# Questions for an antibody against a YCII-related domain-containing protein

Target, a YCII-related domain-containing protein from Pseudomonadota: MFIISITYKVDLSLVEQHLEAHRTYLDKYYSNGIFVISGATKPRTGGTIIARASRRVIIEAIVKEDPFYKAGIADYSIVEFVPSKARVGLETLLEG

Starting antibody Fv, with heavy-chain residues marked H: and light-chain residues L:, each chain numbered sequentially as shown: VH: QVQLKQSGAELMKPGASVKISCKATGYTYTLGAAEWVKQRPGHGLEWIGEILPVAGVTNYNEKFKGKATLTADTSSNTAYMQLSSLTSEDSAVYYCARESPLRSGETLQYLMEFWGQGTSVTVSS VL: DIQLTQSPASLSASVGETVTITCRASGNIDGELAWYQQKQGKSPQLLVYNADNLLDGVPSRFSGSGSGTQYSLKINSLQPEDFGNYYCQHLYDLPFTFGGGTKLELK

Computed backbone of the complex, before any changes:
Amino acid sequence: MFIISITYKVDLSLVEQHLEAHRTYLDKYYSNGIFVISGATKPRTGGTIIARASRRVIIEAIVKEDPFYKAGIADYSIVEFVPSKARVGLETLLEG
Amino acid sequence: QVQLKQSGAELMKPGASVKISCKATGYTYTLGAAEWVKQRPGHGLEWIGEILPVAGVTNYNEKFKGKATLTADTSSNTAYMQLSSLTSEDSAVYYCARESPLRSGETLQYLMEFWGQGTSVTVSS
Amino acid sequence: DIQLTQSPASLSASVGETVTITCRASGNIDGELAWYQQKQGKSPQLLVYNADNLLDGVPSRFSGSGSGTQYSLKINSLQPEDFGNYYCQHLYDLPFTFGGGTKLELK
Repeated sequence: MFIISITYKVDLSLVEQHLEAHRTYLDKYYSNGIFVISGATKPRTGGTIIARASRRVIIEAIVKEDPFYKAGIADYSIVEFVPSKARVGLETLLEG
Repeated sequence: QVQLKQSGAELMKPGASVKISCKATGYTYTLGAAEWVKQRPGHGLEWIGEILPVAGVTNYNEKFKGKATLTADTSSNTAYMQLSSLTSEDSAVYYCARESPLRSGETLQYLMEFWGQGTSVTVSS
Repeated sequence: DIQLTQSPASLSASVGETVTITCRASGNIDGELAWYQQKQGKSPQLLVYNADNLLDGVPSRFSGSGSGTQYSLKINSLQPEDFGNYYCQHLYDLPFTFGGGTKLELK
């Protein structure tokens, strides 16, 4: 599993111009089961996405589709972690 | 069980395009990519690229960008590779492979477990 | 690009012998190495993944080892069905390159 951290490089007013396109991008990856959960940081300096994929290079390709990435308005970091435990009811997250 | 069936052998003229299909049956791994590999006599195996069918996401070996185009149809569980502007250097056997989650320690990793039978492409001189 | 150098390129051996094939990476691949067997006229078959994990159904006479940039496949007590070509592949970074192969022939 992957933690994708988004850090804005521009004022929120410029981020807002791309926000609807970004949400449409997120909806695509929720519908195909790759994105698990996401949200804005507090304070609102960026966002976090938890994702499932077979490999880091797949996540790297998916990040490049983000309207925020294409517009060059944010920096991205990707941390891979290996899930070993899950809460009862979330065991499917251990399948990869 | 999982089976990958590739389209049949192709005899092509230089400059033409060819599209190879790879249909999976019994394959249920949503996060598993389809991988493509070239083998020319005496040249071993070359990785061409991959496509994640559920998302249409692709990664290519730079050597094959502009030569190979990967697509997929999730409703038919079929991956495709199109080779354009064929030359004699494109004469090879082309394999598809599909990833499966395999255990490594306490975790699962996706590896190229399932392979198609290969498709021979011959480009006439 | 990470290059994989297999050695030897060709090997002759008798049934019952033990052989070792090596794969050297031009950079660290953190154990993300697979081994394949390919018999004449057949597709490749996965034997070993993540350097030392044996795929279910592969005979226990096969074993993989290594870390960092150096990896090996060992075949104890060769059987007639073991002759063919062997390839390593890394899955660490793009492109997922293969080694040049090792042809294992009956002596």

The structures are modelled, and the changes in binding are computed from those models, not measured in a lab.

## 1. H:E50G

What happens to binding of the target when the binder carries the substitution H:E50G, in CDR-H2?

Binding probably stays level, so the starting design remains the current lead. H:E50 has only marginal contact with the target's R55, V57 and I58, and the glycine has no steady contact at all. Nearby, H:E35 loses its salt bridge with the target's R55, while H:L52 and H:V57 settle against the target's I58 and the H:R103 side chain hydrogen-bonds to the backbone of P83. The likely reading is that the glutamate contributes little here, so removing it costs little.

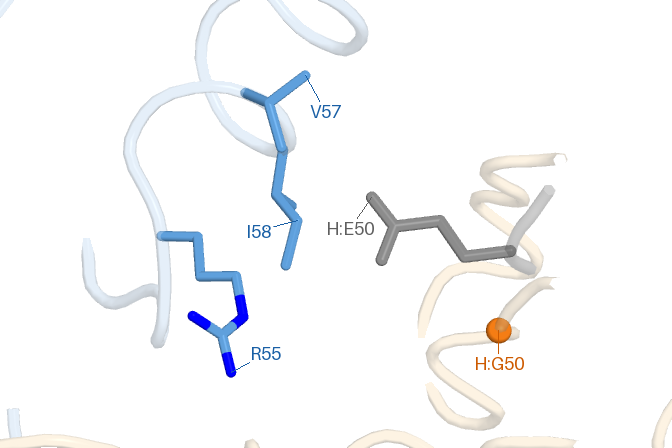
Close-up of H:E50G, with the old side chain in gray, the new one in orange and the target's R55, V57 and I58 in blue. Dashes in these pictures mark polar contacts in a single prediction; only those that persist from model to model count as bonds in the text.

## 2. H:E50F

True or false: the substitution H:E50F would boost the binder's affinity for the target.

True, predicted affinity goes up, and this variant becomes the current lead. The same CDR-H2 position now holds a large aromatic ring, which lies firmly against the target's R55, V57 and I58, where the glutamate made only loose contact. H:L52 and H:V57 also come to rest on I58, and the backbone of H:V54 hydrogen-bonds to N32. A plausible reason is that a broad, greasy side chain suits V57 and I58 better than a charged one does.

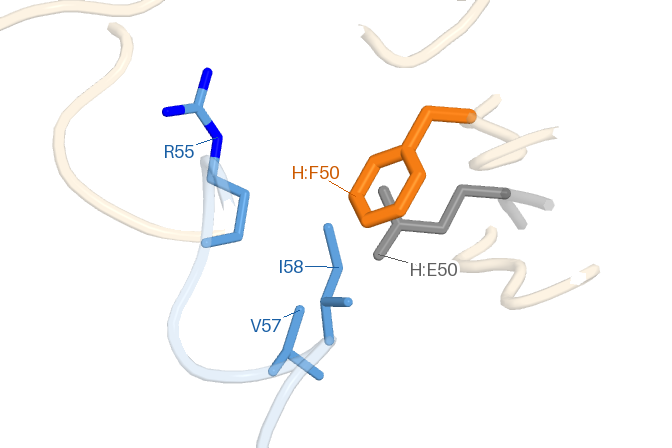
Close-up of H:E50F beside the target's R55, V57 and I58.

## 3. H:R103F with H:L108V

Can you please tell me, is the variant with H:R103F and H:L108V better, worse, or the same as the current lead for binding the target?

Much worse, by prediction, and the current lead stays as it is. Both substitutions are in CDR-H3. In the lead, the H:R103 side chain hydrogen-bonds to the backbone of the target's P83 and L94, and H:L108 sits against E95. Afterwards, F103 only grazes L94 and V108 only grazes G96. Phenylalanine's side chain cannot form the arginine's hydrogen bonds, and valine is smaller than leucine, so both changes may contribute. This trial cannot divide the loss between them.

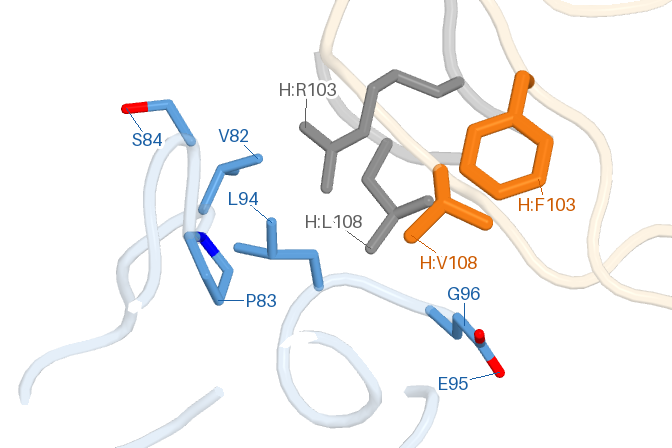
Close-up of H:R103F and H:L108V near the target's V82, P83, S84, L94, E95 and G96.

## 4. H:V57I with L:G31N

What happens to binding of the target when the binder carries H:V57I, in CDR-H2, together with L:G31N, in CDR-L1?

Binding probably improves, and the pair is carried forward as the current lead. H:V57 already touches the target's I58 and A61; the isoleucine keeps both and adds I62. L:N31, like the glycine before it, has no steady contact with the target. Elsewhere, the H:Y29 side chain hydrogen-bonds to the backbone of G96 and H:Y110 reaches G96, while the backbone hydrogen bond from H:V54 to N32 is lost. The slightly larger greasy side chain at H:57 may well help on this greasy helix, but the two substitutions are never tested apart.

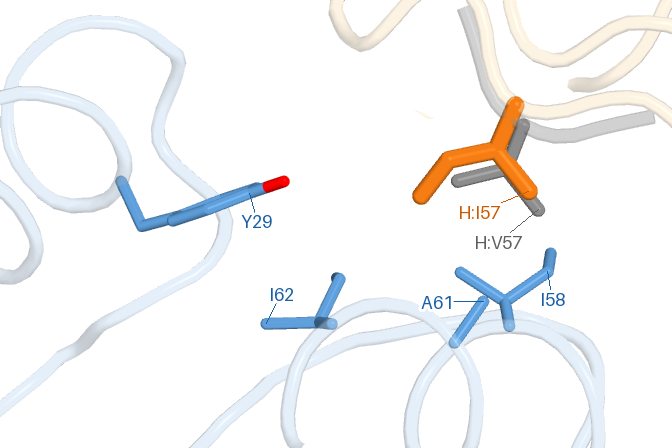
Close-up of H:V57I beside the target's Y29, I58, A61 and I62.

## 5. H:L31S

True or false: the substitution H:L31S, in CDR-H1, would boost the binder's affinity for the target.

False; predicted affinity goes down, and the current lead is unchanged. H:L31 lies against the target's R52. The serine instead touches A53, and its side chain hydrogen-bonds to the backbone of G96. H:Y29 gives up its own hydrogen bond to G96, though H:Y110 gains one there and H:T30 meets G33. New polar contacts therefore do not rescue the variant. Perhaps the small, polar serine cannot replace the greasy bulk that leucine sets against R52.

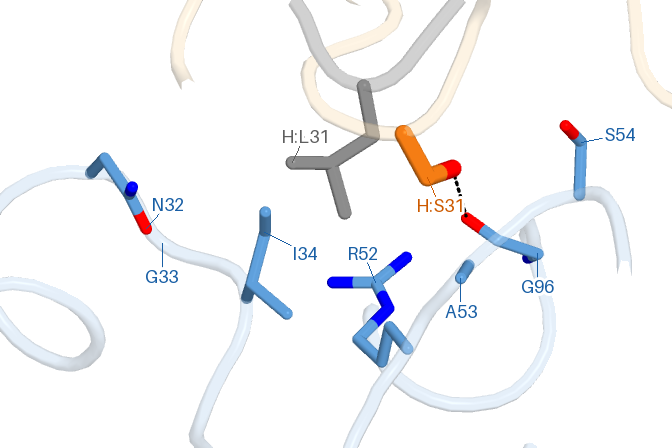
Close-up of H:L31S near the target's N32, G33, I34, R52, A53, S54 and G96.

## 6. H:T107I

Can you please tell me, is the H:T107I variant better, worse, or the same as the current lead for binding the target?

The same, by prediction, so the current lead stays in place. H:T107 is in CDR-H3 but at the fringe of the interface, where it has only a glancing contact with the target's V82. The isoleucine has no steady contact. Swapping a polar side chain for a greasy one probably matters little where the target is hardly within reach.

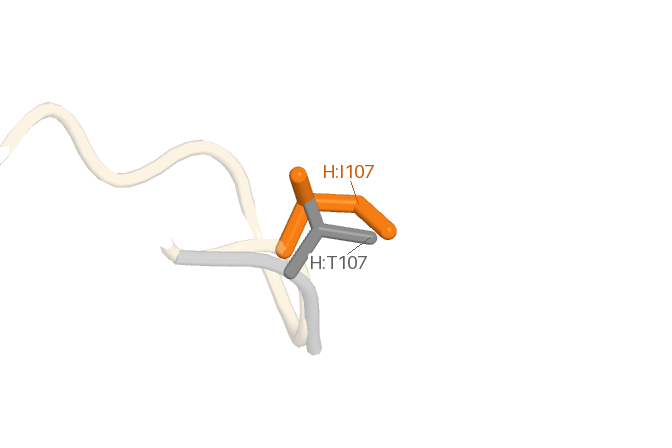
Close-up of H:T107I, with no target residue close enough to be drawn.

## 7. L:L94F

What happens to binding of the target when the binder carries L:L94F, in CDR-L3?

Binding probably deteriorates, and the current lead is kept. L:L94 rests against the target's V57. The phenylalanine holds on to V57 and adds R55, so on paper it has more to offer. The contacts do not explain the loss. One possibility is that the bulkier ring fits less comfortably in this spot, but nothing in the model confirms it.

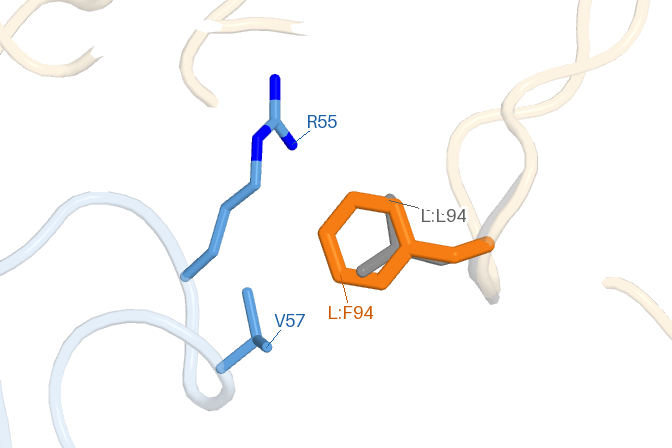
Close-up of L:L94F beside the target's R55 and V57.

## 8. H:A33N

True or false: the substitution H:A33N, in CDR-H1, would boost the binder's affinity for the target.

True, predicted affinity goes up, and H:A33N joins the current lead. The alanine has no steady contact with the target, whereas the asparagine's side chain hydrogen-bonds to S54. H:L31 also reaches G33, and the backbone of L:L91 hydrogen-bonds to R55. The simplest explanation is that a polar side chain can pair with the target's serine, which alanine cannot do.

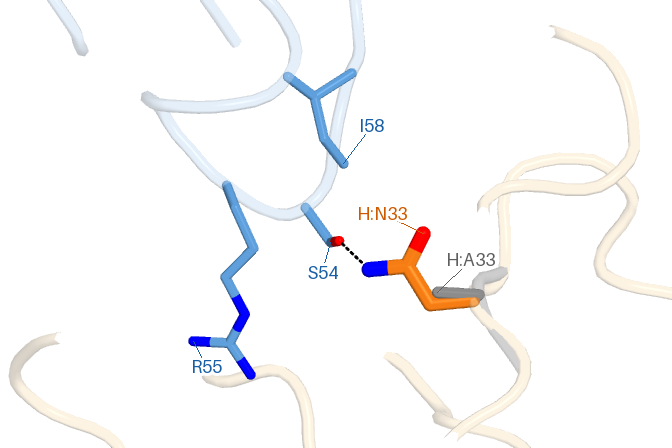
Close-up of H:A33N beside the target's S54, R55 and I58.

## 9. H:F50I

Can you please tell me, is the H:F50I variant better, worse, or the same as the current lead for binding the target?

Much worse, by prediction, and F50 remains in the current lead. The ring of H:F50 covers the target's R55, V57 and I58; the isoleucine keeps no more than a light touch on R55. H:Y29 also loses G96, and the L:L91 backbone loses its hydrogen bond to R55. Isoleucine is greasy too, so greasiness alone seems not to be enough here. The size or aromatic character of phenylalanine probably matters as well.

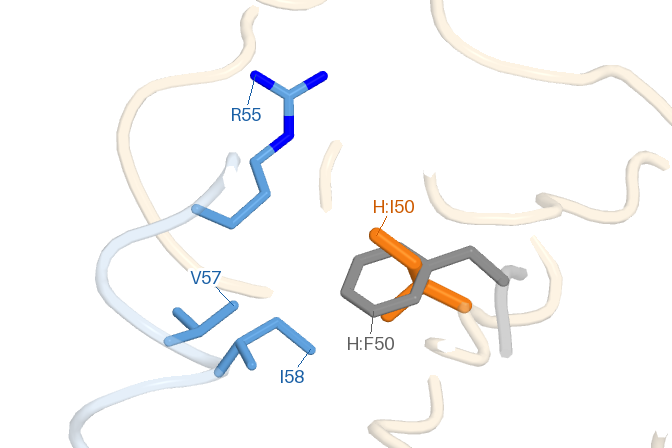
Close-up of H:F50I beside the target's R55, V57 and I58.

## 10. H:R103F

What happens to binding of the target when the binder carries H:R103F alone, without a change at H:108?

Binding probably deteriorates, so the current lead keeps its arginine. The side-chain hydrogen bonds from H:R103 to the backbone of P83 and L94 disappear, and F103 lies against the target's E95 instead. The L:L91 backbone hydrogen bond to R55 is lost as well. An aromatic ring offers E95 no opposite charge and cannot replace the lost hydrogen bonds, which may account for the drop. The substitution is thus predicted to be harmful by itself, though less severely than the pair in trial 3, which was tried on an earlier lead.

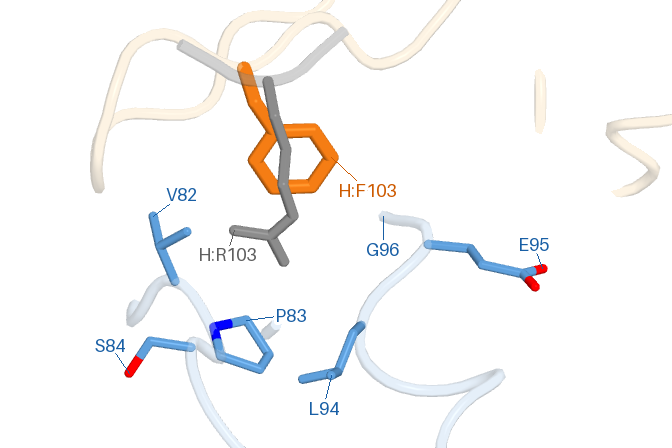
Close-up of H:R103F near the target's V82, P83, S84, L94, E95 and G96.

## 11. H:L52M with H:L108A

True or false: H:L52M in CDR-H2 and H:L108A in CDR-H3 would together boost the binder's affinity for the target.

False; predicted affinity goes down sharply, and the current lead stands. H:M52 keeps the leucine's contact with the target's I58 and adds I34. At H:108, a light touch on V82 and G96 shrinks to V82 alone. H:Y29 loses G96, H:L31 loses G33, and the L:L91 backbone loses its hydrogen bond to R55. Alanine's smaller size may play a part, but the direct contacts do not account for so large a drop, and the two substitutions cannot be separated.

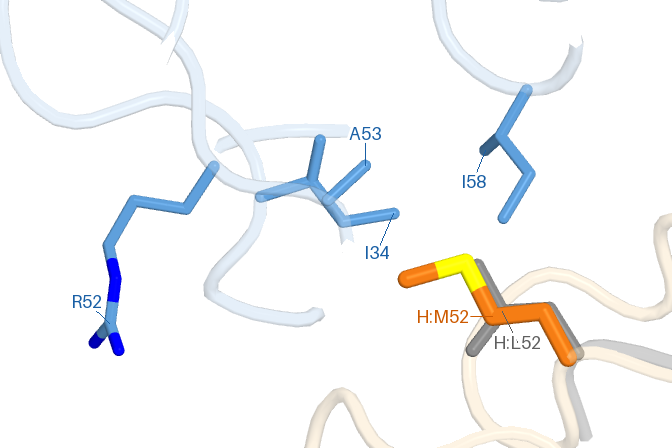
Close-up of H:L52M near the target's I34, R52, A53 and I58.

## 12. H:L31I

Can you please tell me, is the H:L31I variant better, worse, or the same as the current lead for binding the target?

The same, by prediction, and the current lead carries on with leucine. The isoleucine stays against the target's R52 but gives up G33. Around it, H:Y29 and H:Y110 lose G96 and H:F50 loses R55, while H:I57 gains A61 and the H:V54 backbone hydrogen-bonds to N32. Unlike the serine of trial 5, isoleucine is about as large and greasy as leucine, which probably explains why it is tolerated.

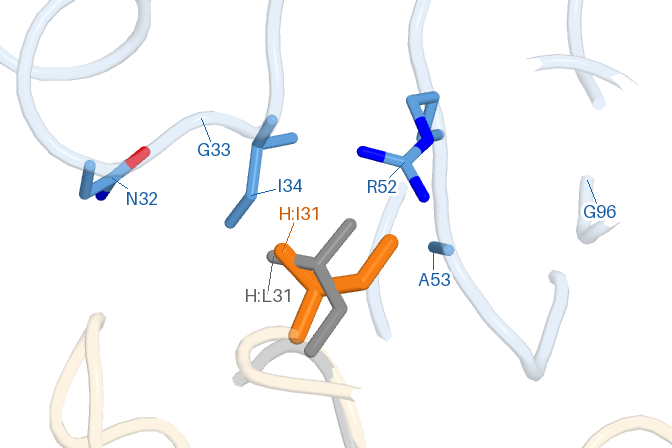
Close-up of H:L31I near the target's N32, G33, I34, R52, A53 and G96.

## 13. H:L52D

What happens to binding of the target when the binder carries H:L52D, in CDR-H2?

Binding probably deteriorates badly, and the current lead is unchanged. The aspartate still touches the target's I58, as the leucine does, but a charged group beside a greasy side chain is likely to be unfavorable. H:E99 also loses its hydrogen bond to S54, and H:Y29 loses G96. New contacts from H:V54 to I34 and from H:L31 to A53 do not make up for this.

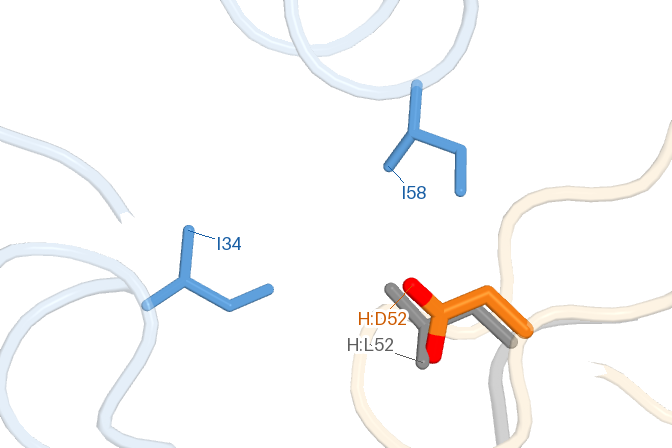
Close-up of H:L52D beside the target's I34 and I58.

## 14. H:Y29V

True or false: the substitution H:Y29V, in CDR-H1, would boost the binder's affinity for the target.

False; predicted affinity goes down, and the current lead keeps its tyrosine. H:Y29 lies against G96, the last residue of the target chain shown, and the valine has no steady contact there. H:L31 also loses G33, H:V54 loses N32, and the L:L91 backbone loses its hydrogen bond to R55. Valine is much smaller than tyrosine, so it probably cannot fill the same space.

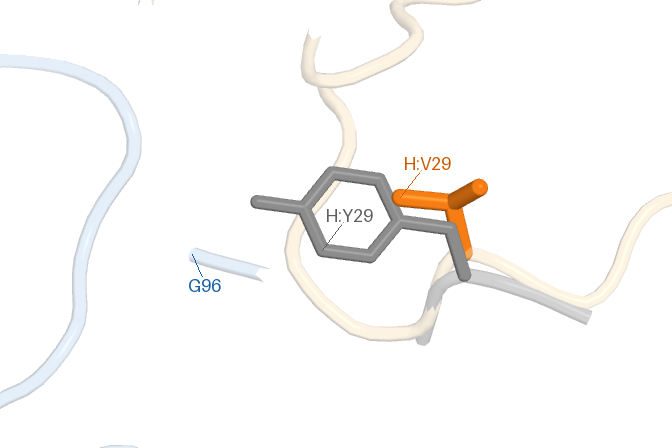
Close-up of H:Y29V beside the target's G96.

## 15. H:N33G with H:F50E

Can you please tell me, is the variant with H:N33G and H:F50E better, worse, or the same as the current lead for binding the target?

Much worse, by prediction, so the current lead is kept. G33 has no side chain to hydrogen-bond with the target's S54 and only brushes past it. E50 forms a salt bridge with R55, and so does H:E35, but the contacts of F50 with V57 and I58 are gone. The whole binder also shifts on the target. The added charge pairing apparently does not repay the lost greasy contact and hydrogen bond, though the trial cannot weigh the two substitutions separately.

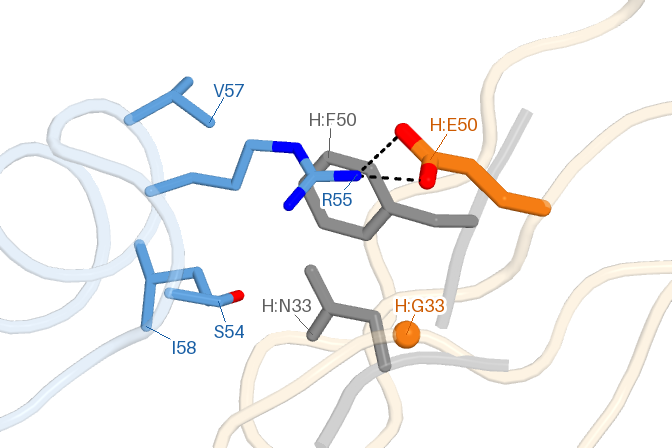
Close-up of H:N33G and H:F50E beside the target's S54, R55, V57 and I58.

## Which design leads at the end?

The overall best carries H:A33N, H:E50F, H:V57I and L:G31N, and its predicted binding is far better than that of the starting design.

Final design: VH: QVQLKQSGAELMKPGASVKISCKATGYTYTLGNAEWVKQRPGHGLEWIGFILPVAGITNYNEKFKGKATLTADTSSNTAYMQLSSLTSEDSAVYYCARESPLRSGETLQYLMEFWGQGTSVTVSS VL: DIQLTQSPASLSASVGETVTITCRASGNIDNELAWYQQKQGKSPQLLVYNADNLLDGVPSRFSGSGSGTQYSLKINSLQPEDFGNYYCQHLYDLPFTFGGGTKLELK

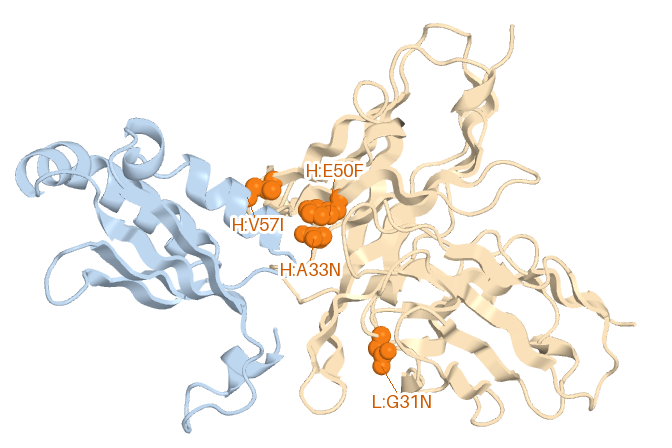
The whole final complex, with the target in pale blue, the binder in pale orange and the side chains that differ from the start as orange spheres.

## What does this target want from a binder?

The predictions favor a large aromatic side chain at H:50, set against the target's R55, V57 and I58. Phenylalanine does well there, isoleucine does badly, and glutamate does no better than glycine in the starting design. Around it, they favor greasy side chains: leucine at H:52 facing I58, where aspartate is to be avoided, and leucine or isoleucine, not serine, at H:31 near R52. Isoleucine at H:57 looks suitable against I58 and I62, although it arrived together with L:G31N.

Polar groups are favored where they have a partner. Asparagine at H:33 can hydrogen-bond to S54, and arginine at H:103 to the backbone of P83 and L94; phenylalanine in the arginine's place is predicted to weaken binding. H:E99, never varied, pairs with S54 and R55 in the final model. Tyrosine at H:29 is preferred to valine beside G96, and leucine to phenylalanine at L:94, for reasons the contacts leave open.

Shrinking H:L108 appears only in variants predicted to be much worse, always with another substitution, so caution there is sensible but unproven. H:T107, at the edge, seems free to vary.